A glutamate on a helix, flanked by an aspartate and a second glutamate, marked the nanobody's site on a barstar (barnase inhibitor) domain-containing protein from an unclassified Olsenella. Alongside this acidic patch, the site offered arginines and a little hydrophobic surface.

Target sequence: MKKVELRESALGGPEELHALLARELGFPTYYGGNLSALADCLEELAAPTRITLEQDGSRRGDGSWFDRARAVIERSGIQNPTLEVVIHA

Starting nanobody, numbered sequentially rather than by an antibody scheme: QVQLVESGGGSAQPGGSLRLSCAVSGSITNLRRVGWFRQAPGKQRELVARIRVADGKTNYADSVKGRFTISRDNGWNTVYLQSNSLKPEDSAVYYCNVELYDAESDELLDYWGQGTQVTVSS

Modelled complex:
């Protein structure tokens, strides 16, 4: 079981989120670092994986990069049964 | 905006076949994936089959491999699910799904159809 924790307060931006996931989950070296690439890689995960997202209660307006990434990760968990997604808000 | 209309659902006997269709209308220039999902009462929605538009790669749920085939027309205006060797376990509402990617905003957008019922009985 692979386990990854994404803490909103510990990530400075989308680049850090993509780098962390690519490193921890072993995404290909050509990983593009965008939400389309993230969805592809998460949907192709073959090993049991849990991603836990920790939101610190801060809210941004619509279009927050963390909220958009969370939505993609949640959707990927629905589409890939080997991926479990846990949200702590 | 994208609109999806499913058709072709209905009743079948075990071992029978149904061909589901999904009419896709609206702006599809950013189309990334098309697929079929299903949801039986008391269960979570699950992926049945999908196609990645860029290269045509298909994926199927293990429960339908060898029995179901996803396809589409040349313009991606219609997506099909040929459902063969149907079993009672295949009874569910089947949903067409498309996903668009907006590279300017780095945003994935999902669209869903209304669903079409498939019922397999003895």
């Amino acid at each position: 079981m692979k386990k990854v924790e994404l803490r909103e307060s510990a990530l400075g931006g989308p680049e850090e989120l993509h780098a962390l996931l690519a490193r921890e989950l072993g995404f290909p070296t050509y990983y593009g670092g965008n939400l389309s690439a993230l969805a592809d890689c998460l949907e192709e995960l073959a090993a049991p994986t849990r991603i836990t997202l920790e939101q610190d209660g801060s809210r941004r307006g619509d279009g927050s990069w963390f909220d958009r990434a969370r939505a993609v990760i949640e959707r990927s968990g629905i589409q890939n049964p080997t991926l479990e997604v846990v949200i702590h808000a | 905006q994208v609109q999806l209309v499913e058709s072709g659902g209905g009743s079948a006997q075990p071992g029978g076949s149904l061909r589901l269709s999904c009419a896709v209308s609206g702006s599809i220039t950013n189309l990334r994936r098309v697929g079929w999902f299903r949801q039986a009462p008391g269960k979570q929605r699950e992926l049945v089959a999908r196609i990645r538009v860029a290269d045509g790669k298909t994926n199927y749920a293990d429960s339908v491999k060898g029995r179901f085939t996803i396809s589409r027309d040349n313009g991606w205006n219609t997506v099909y699910l040929q459902s063969n060797s149907l079993k009672p376990e295949d009874s569910a509402v089947y949903y067409c799904n498309v996903e668009l990617y907006d590279a300017e905003s780095d945003e994935l957008l999902d669209y869903w159809g209304q669903g079409t019922q498939v019922t397999v009985s003895s």

Nothing was measured in a lab: the structures were predicted, and each effect was judged by a computed interface score. Every swap was made on the best design so far, the baseline.

The first step was R to E at position 33 in CDR1, where the arginine formed a salt bridge with target E43. The swap was predicted to be harmless but no help, so the baseline stood. The glutamate sat near the like charge of E43 but hydrogen-bonded to target Q79, which perhaps compensated.

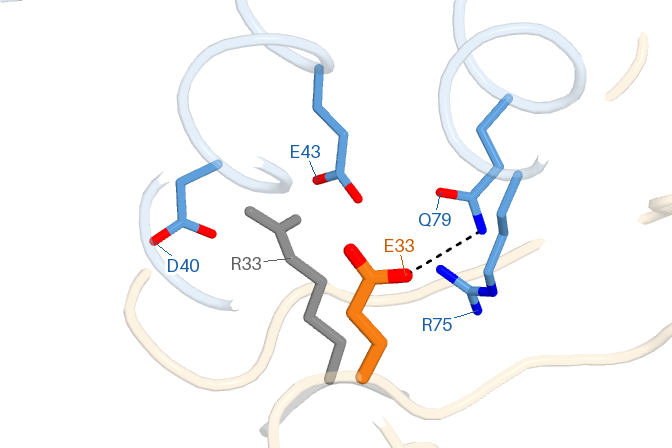
R to E at position 33, with the old side chain gray, the new one orange and target D40, E43, R75 and Q79 blue. Here and below, any dashes link polar atoms that lie close in one sampled model; the text follows the consensus of the predictions, so the two can differ.

In CDR3, E to V at position 99 removed a salt bridge to target R75. The modelled interaction got weaker. Valine still rested against R75, but a branched, nonpolar side chain probably suited these charged surroundings poorly.

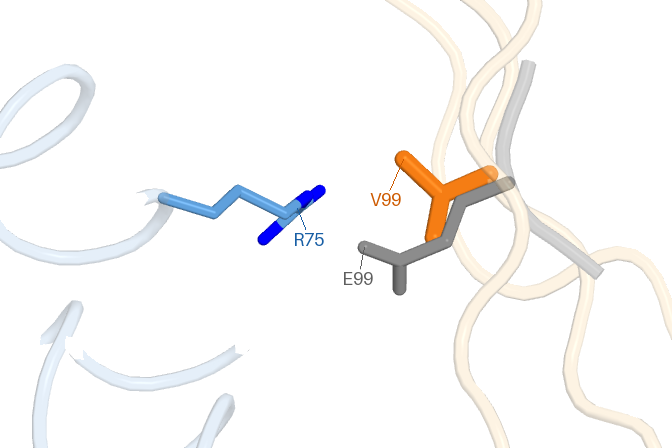
E to V at position 99, beside target R75.

Next came D to F at position 106, a CDR3 aspartate that lay against target N34 and L35 and hydrogen-bonded to the L35 backbone. This was predicted to be very harmful. The nanobody could no longer be placed reliably, possibly because a bulky ring could neither fit there nor accept that bond.

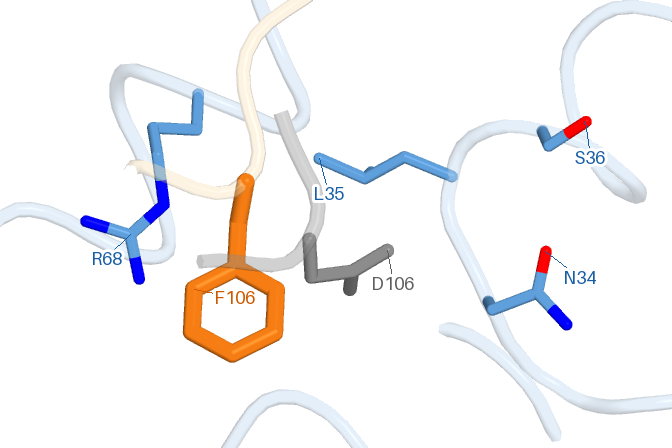
D to F at position 106, with target N34, L35, S36 and R68.

D to K at position 110 reversed a CDR3 charge that had paired with target R75. The variant was inferior by the score. Lysine lay against the arginine, positive beside positive, and binder E99 also lost its bridge to R75, so repulsion was the likely cause.

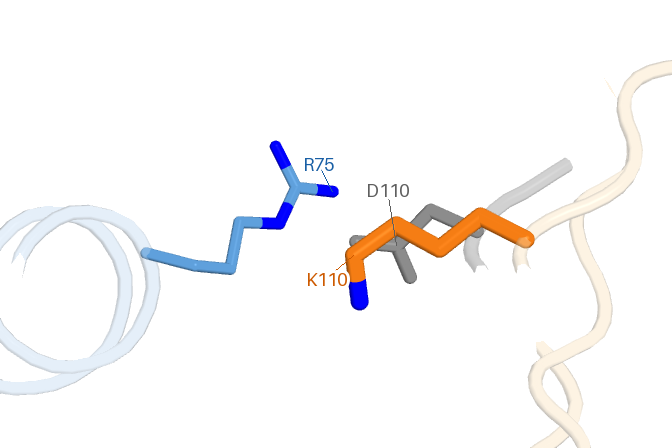
D to K at position 110, beside target R75.

L to M at position 108 altered a CDR3 residue nestled against target L35, S36 and V72. The swap was predicted to strengthen binding and entered the baseline. Methionine kept to L35 and V72, and binder R32 no longer sat near the like charge of target R75. A flexible, unbranched chain may have fitted this hydrophobic patch more comfortably.

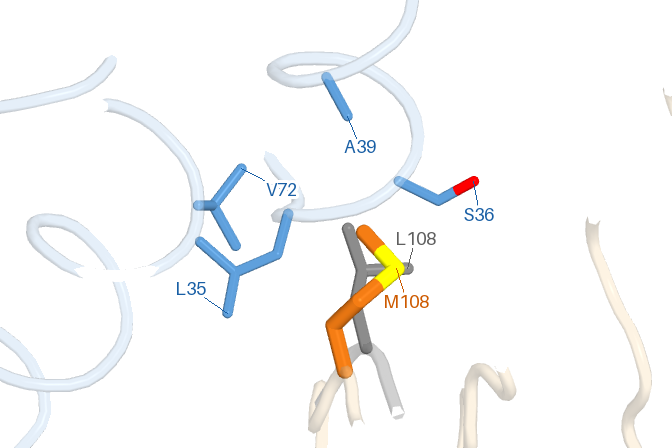
L to M at position 108, with target L35, S36, A39 and V72.

In CDR2, K to R at position 57 exchanged a salt-bridge partner of target E44. Predicted binding was essentially unchanged, and lysine stayed. Arginine made the same bridge, suggesting that either positive group would serve.

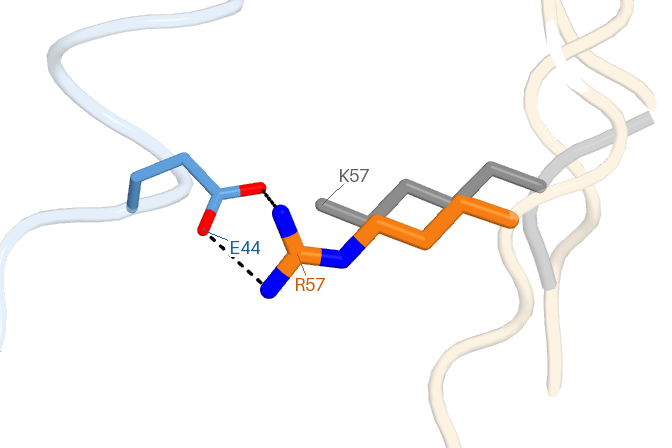
K to R at position 57, beside target E44.

E to L at position 107 replaced a CDR3 glutamate that leaned on target R68. By the score it was a draw, so the glutamate was retained. Leucine only grazed R68, while binder M108 picked up contact with target S36. The original packing apparently contributed little.

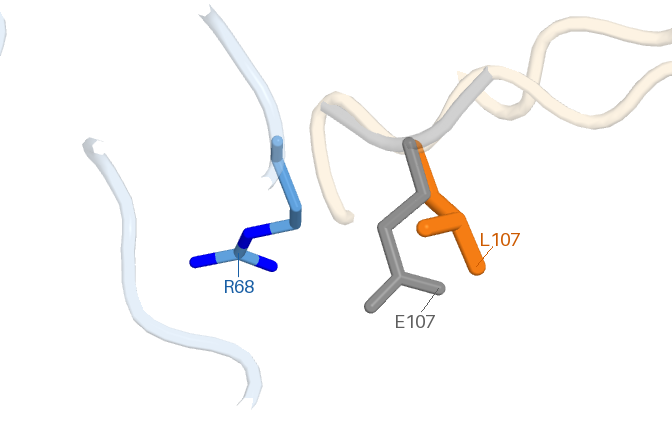
E to L at position 107, beside target R68.

Y to G at position 101 stripped CDR3 of a ring that rested on target S36. The modelled interaction became far weaker. No dependable binding arrangement emerged, perhaps because glycine both removed packing surface and loosened the loop.

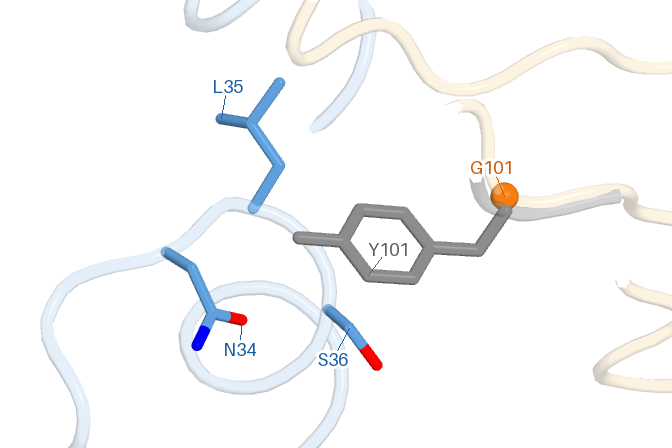
Y to G at position 101, with the variant laid onto the earlier design's pose near target N34, L35 and S36.

The next step was R to T at position 32 in CDR1. The arginine had lain against target S36, hydrogen-bonded to its side chain and backbone, and bridged to target D40. This swap was predicted to weaken binding. Threonine made no lasting contact with the target, presumably being too short as well as uncharged.

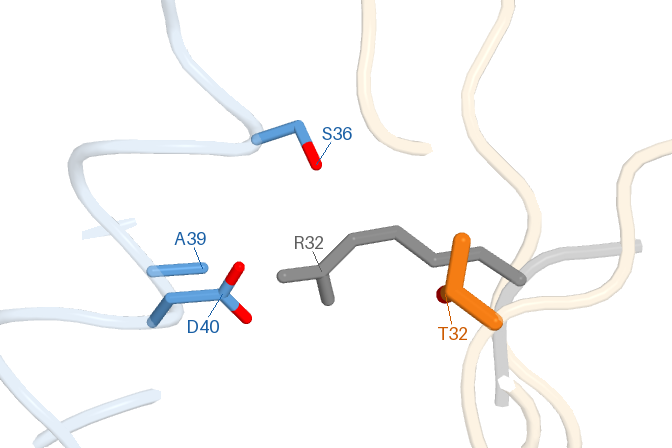
R to T at position 32, with target S36, A39 and D40.

R to Q at position 33 removed an arginine that by then paired with target D40 and E43. The result was superior by the score and became the baseline. Glutamine hydrogen-bonded to target Q79 in place of binder R50, while binder R32 gave up some contact with target S36 and gained a bridge to E43. The amide likely offered the bond that glutamate had made here, without its repulsion.

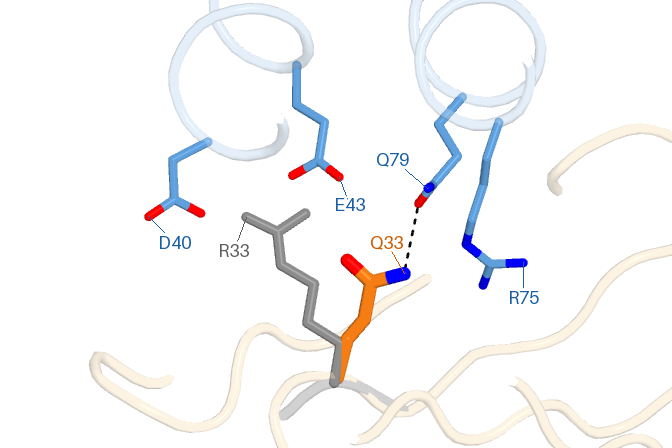
R to Q at position 33, with target D40, E43, R75 and Q79.

E to Q at position 99 neutralized a side chain that lay against and bridged to target R75, but also sat near target E43. The modelled interaction got stronger, and the swap was carried forward. Glutamine scarcely touched either residue. Further along CDR3, target R68 gained backbone hydrogen bonds from binder S105 and D106 and a salt bridge from binder E107. Relieving repulsion while staying polar, unlike valine, may have let the loop settle, although valine was tried on an earlier baseline.

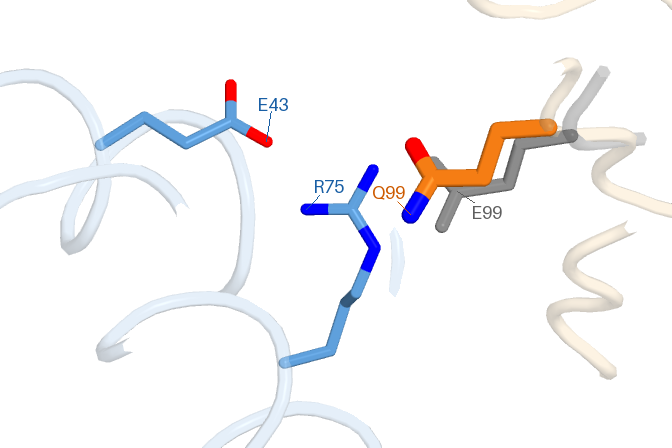
E to Q at position 99, with target E43 and R75.

R to N at position 52 took away a CDR2 arginine that bridged to target D40 and E44. It was predicted to be harmful. Asparagine found no stable partner, and binder K57 lost its own bridge to E44. The acidic patch seemed to need a long, positive side chain here.

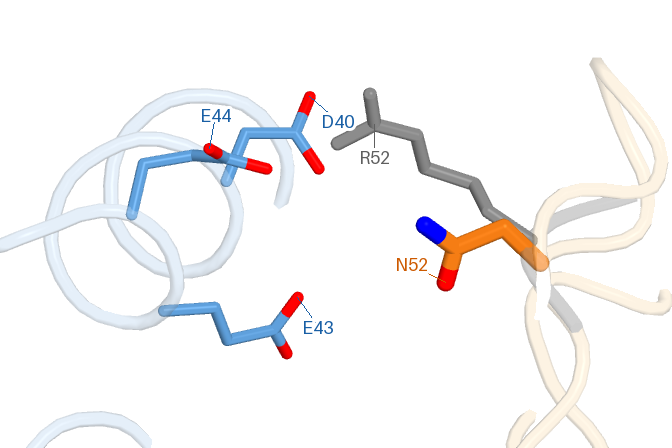
R to N at position 52, with target D40, E43 and E44.

R to K at position 32 changed the residue then hydrogen-bonded to target S36 and paired with target D40 and E43. Predicted binding weakened. Lysine held S36 and D40 but missed E43, and binder R52 lost its bridge to D40. Together with the threonine result, this suggested that arginine's reach and broad guanidinium group mattered beyond charge alone.

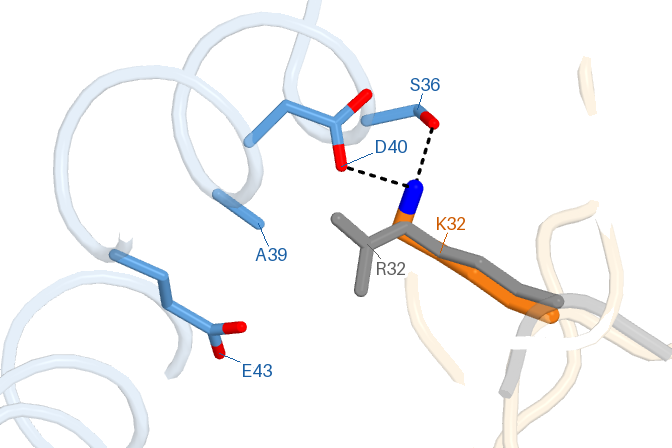
R to K at position 32, with target S36, A39, D40 and E43.

M to A at position 108 shortened a side chain that, in this baseline, rested on target S36. The variant was far inferior by the score. Alanine hardly reached target L35 and V72, and the CDR3 backbone bonds to target R68 disappeared. Bulk here probably helped to seat the loop.

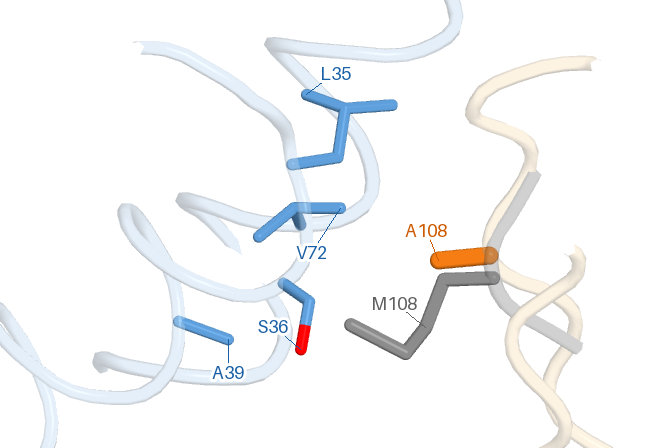
M to A at position 108, with target L35, S36, A39 and V72.

M to I at position 108 put a branched residue in place of that same methionine on target S36. The modelled interaction weakened. Isoleucine contacted target V72, but binder E107 lost its bridge to target R68. Since leucine had also trailed methionine, shape appeared to count as well as hydrophobicity.

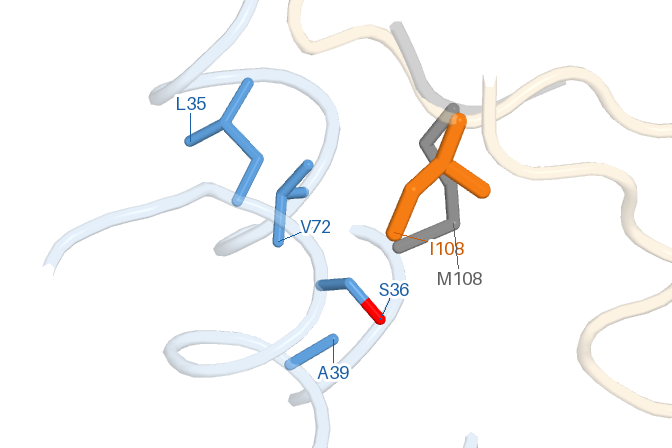
M to I at position 108, with target L35, S36, A39 and V72.

Q to Y at position 33 replaced the glutamine hydrogen-bonded to target Q79. This was predicted to weaken binding greatly. Tyrosine bonded to target E43 instead, while binder E107 lost its bridge to target R68 and binder W112 came off target R75. The ring may have been too bulky, though the contacts did not fully explain so large a loss.

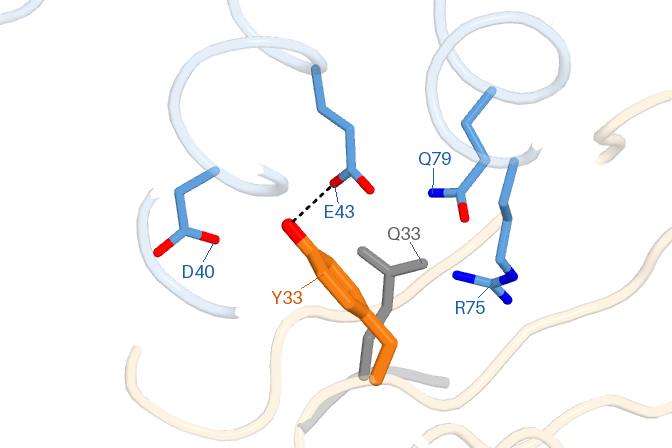
Q to Y at position 33, with target D40, E43, R75 and Q79.

S to G at position 105 changed a CDR3 serine whose backbone hydrogen-bonded to target R68. The modelled interaction got much weaker. Glycine merely brushed target N34 and S36, and binder D106 lost its contact with N34 and its bond to the target L35 backbone. Extra flexibility plausibly disturbed the loop shape that positioned D106.

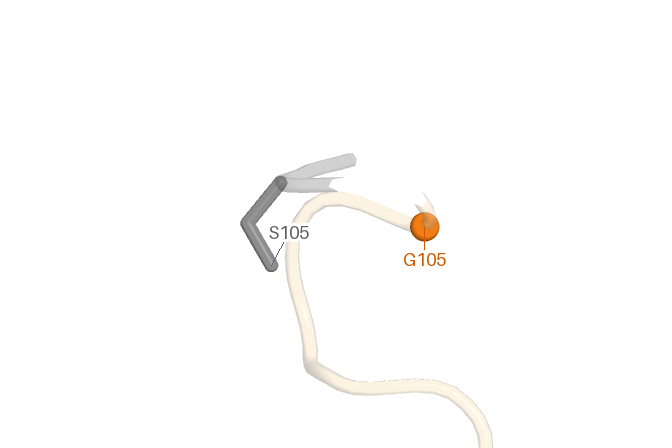
S to G at position 105, with the old binder laid onto the new pose and no target residue near enough to draw.

Y to D at position 101 exchanged the ring lying on target S36 for a small acid. The swap was predicted to be harmful. Aspartate hydrogen-bonded to S36, but binder R32 lost its bond to that serine, and the backbone bonds to target R68 went too. As with glycine, the loop seemed to miss the ring's support.

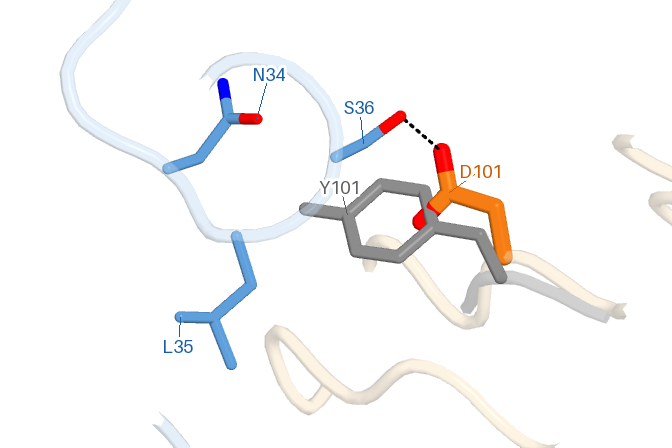
Y to D at position 101, with target N34, L35 and S36.

The best design overall carried L to M at position 108, R to Q at position 33 and E to Q at position 99. It was far superior to the start by the score, and its interface was predicted with confidence.

Final sequence: QVQLVESGGGSAQPGGSLRLSCAVSGSITNLRQVGWFRQAPGKQRELVARIRVADGKTNYADSVKGRFTISRDNGWNTVYLQSNSLKPEDSAVYYCNVQLYDAESDEMLDYWGQGTQVTVSS

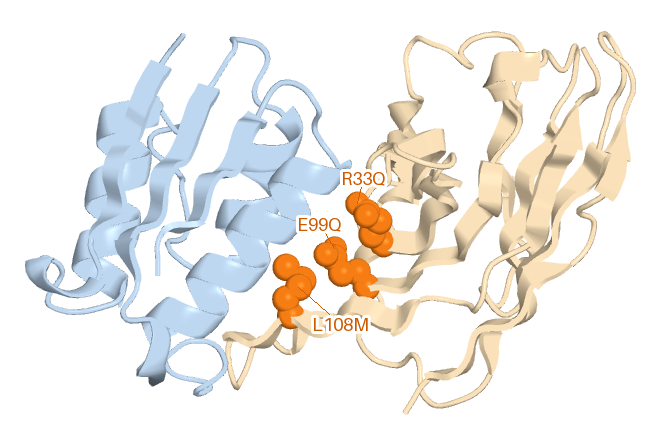
The whole final complex, with the target pale blue, the binder pale orange and the side chains that differ from the start as orange spheres.

Against this target, the predictions favored long, positive side chains facing its D40, E43 and E44: arginine at binder positions 32 and 52, and lysine or arginine at 57. Binder R50 also bridged to that patch, and framework residues F37, L47 and W112 covered the stretch from target R75 to Q79, but none of these was varied. Where the target's opposite charges, E43 and R75, were both close, neutral glutamine was preferred at binder positions 33 and 99.

In CDR3, the predictions favored tyrosine at 101 against target S36, serine at 105 to keep the loop's shape, aspartate at 106 for the target L35 backbone, unbranched methionine at 108 and aspartate at 110 opposite target R75. They argued against aromatic rings at binder positions 33 and 106, glycine at 101 and 105, valine at 99, lysine at 110, and shorter side chains at 32, 52, 101 and 108.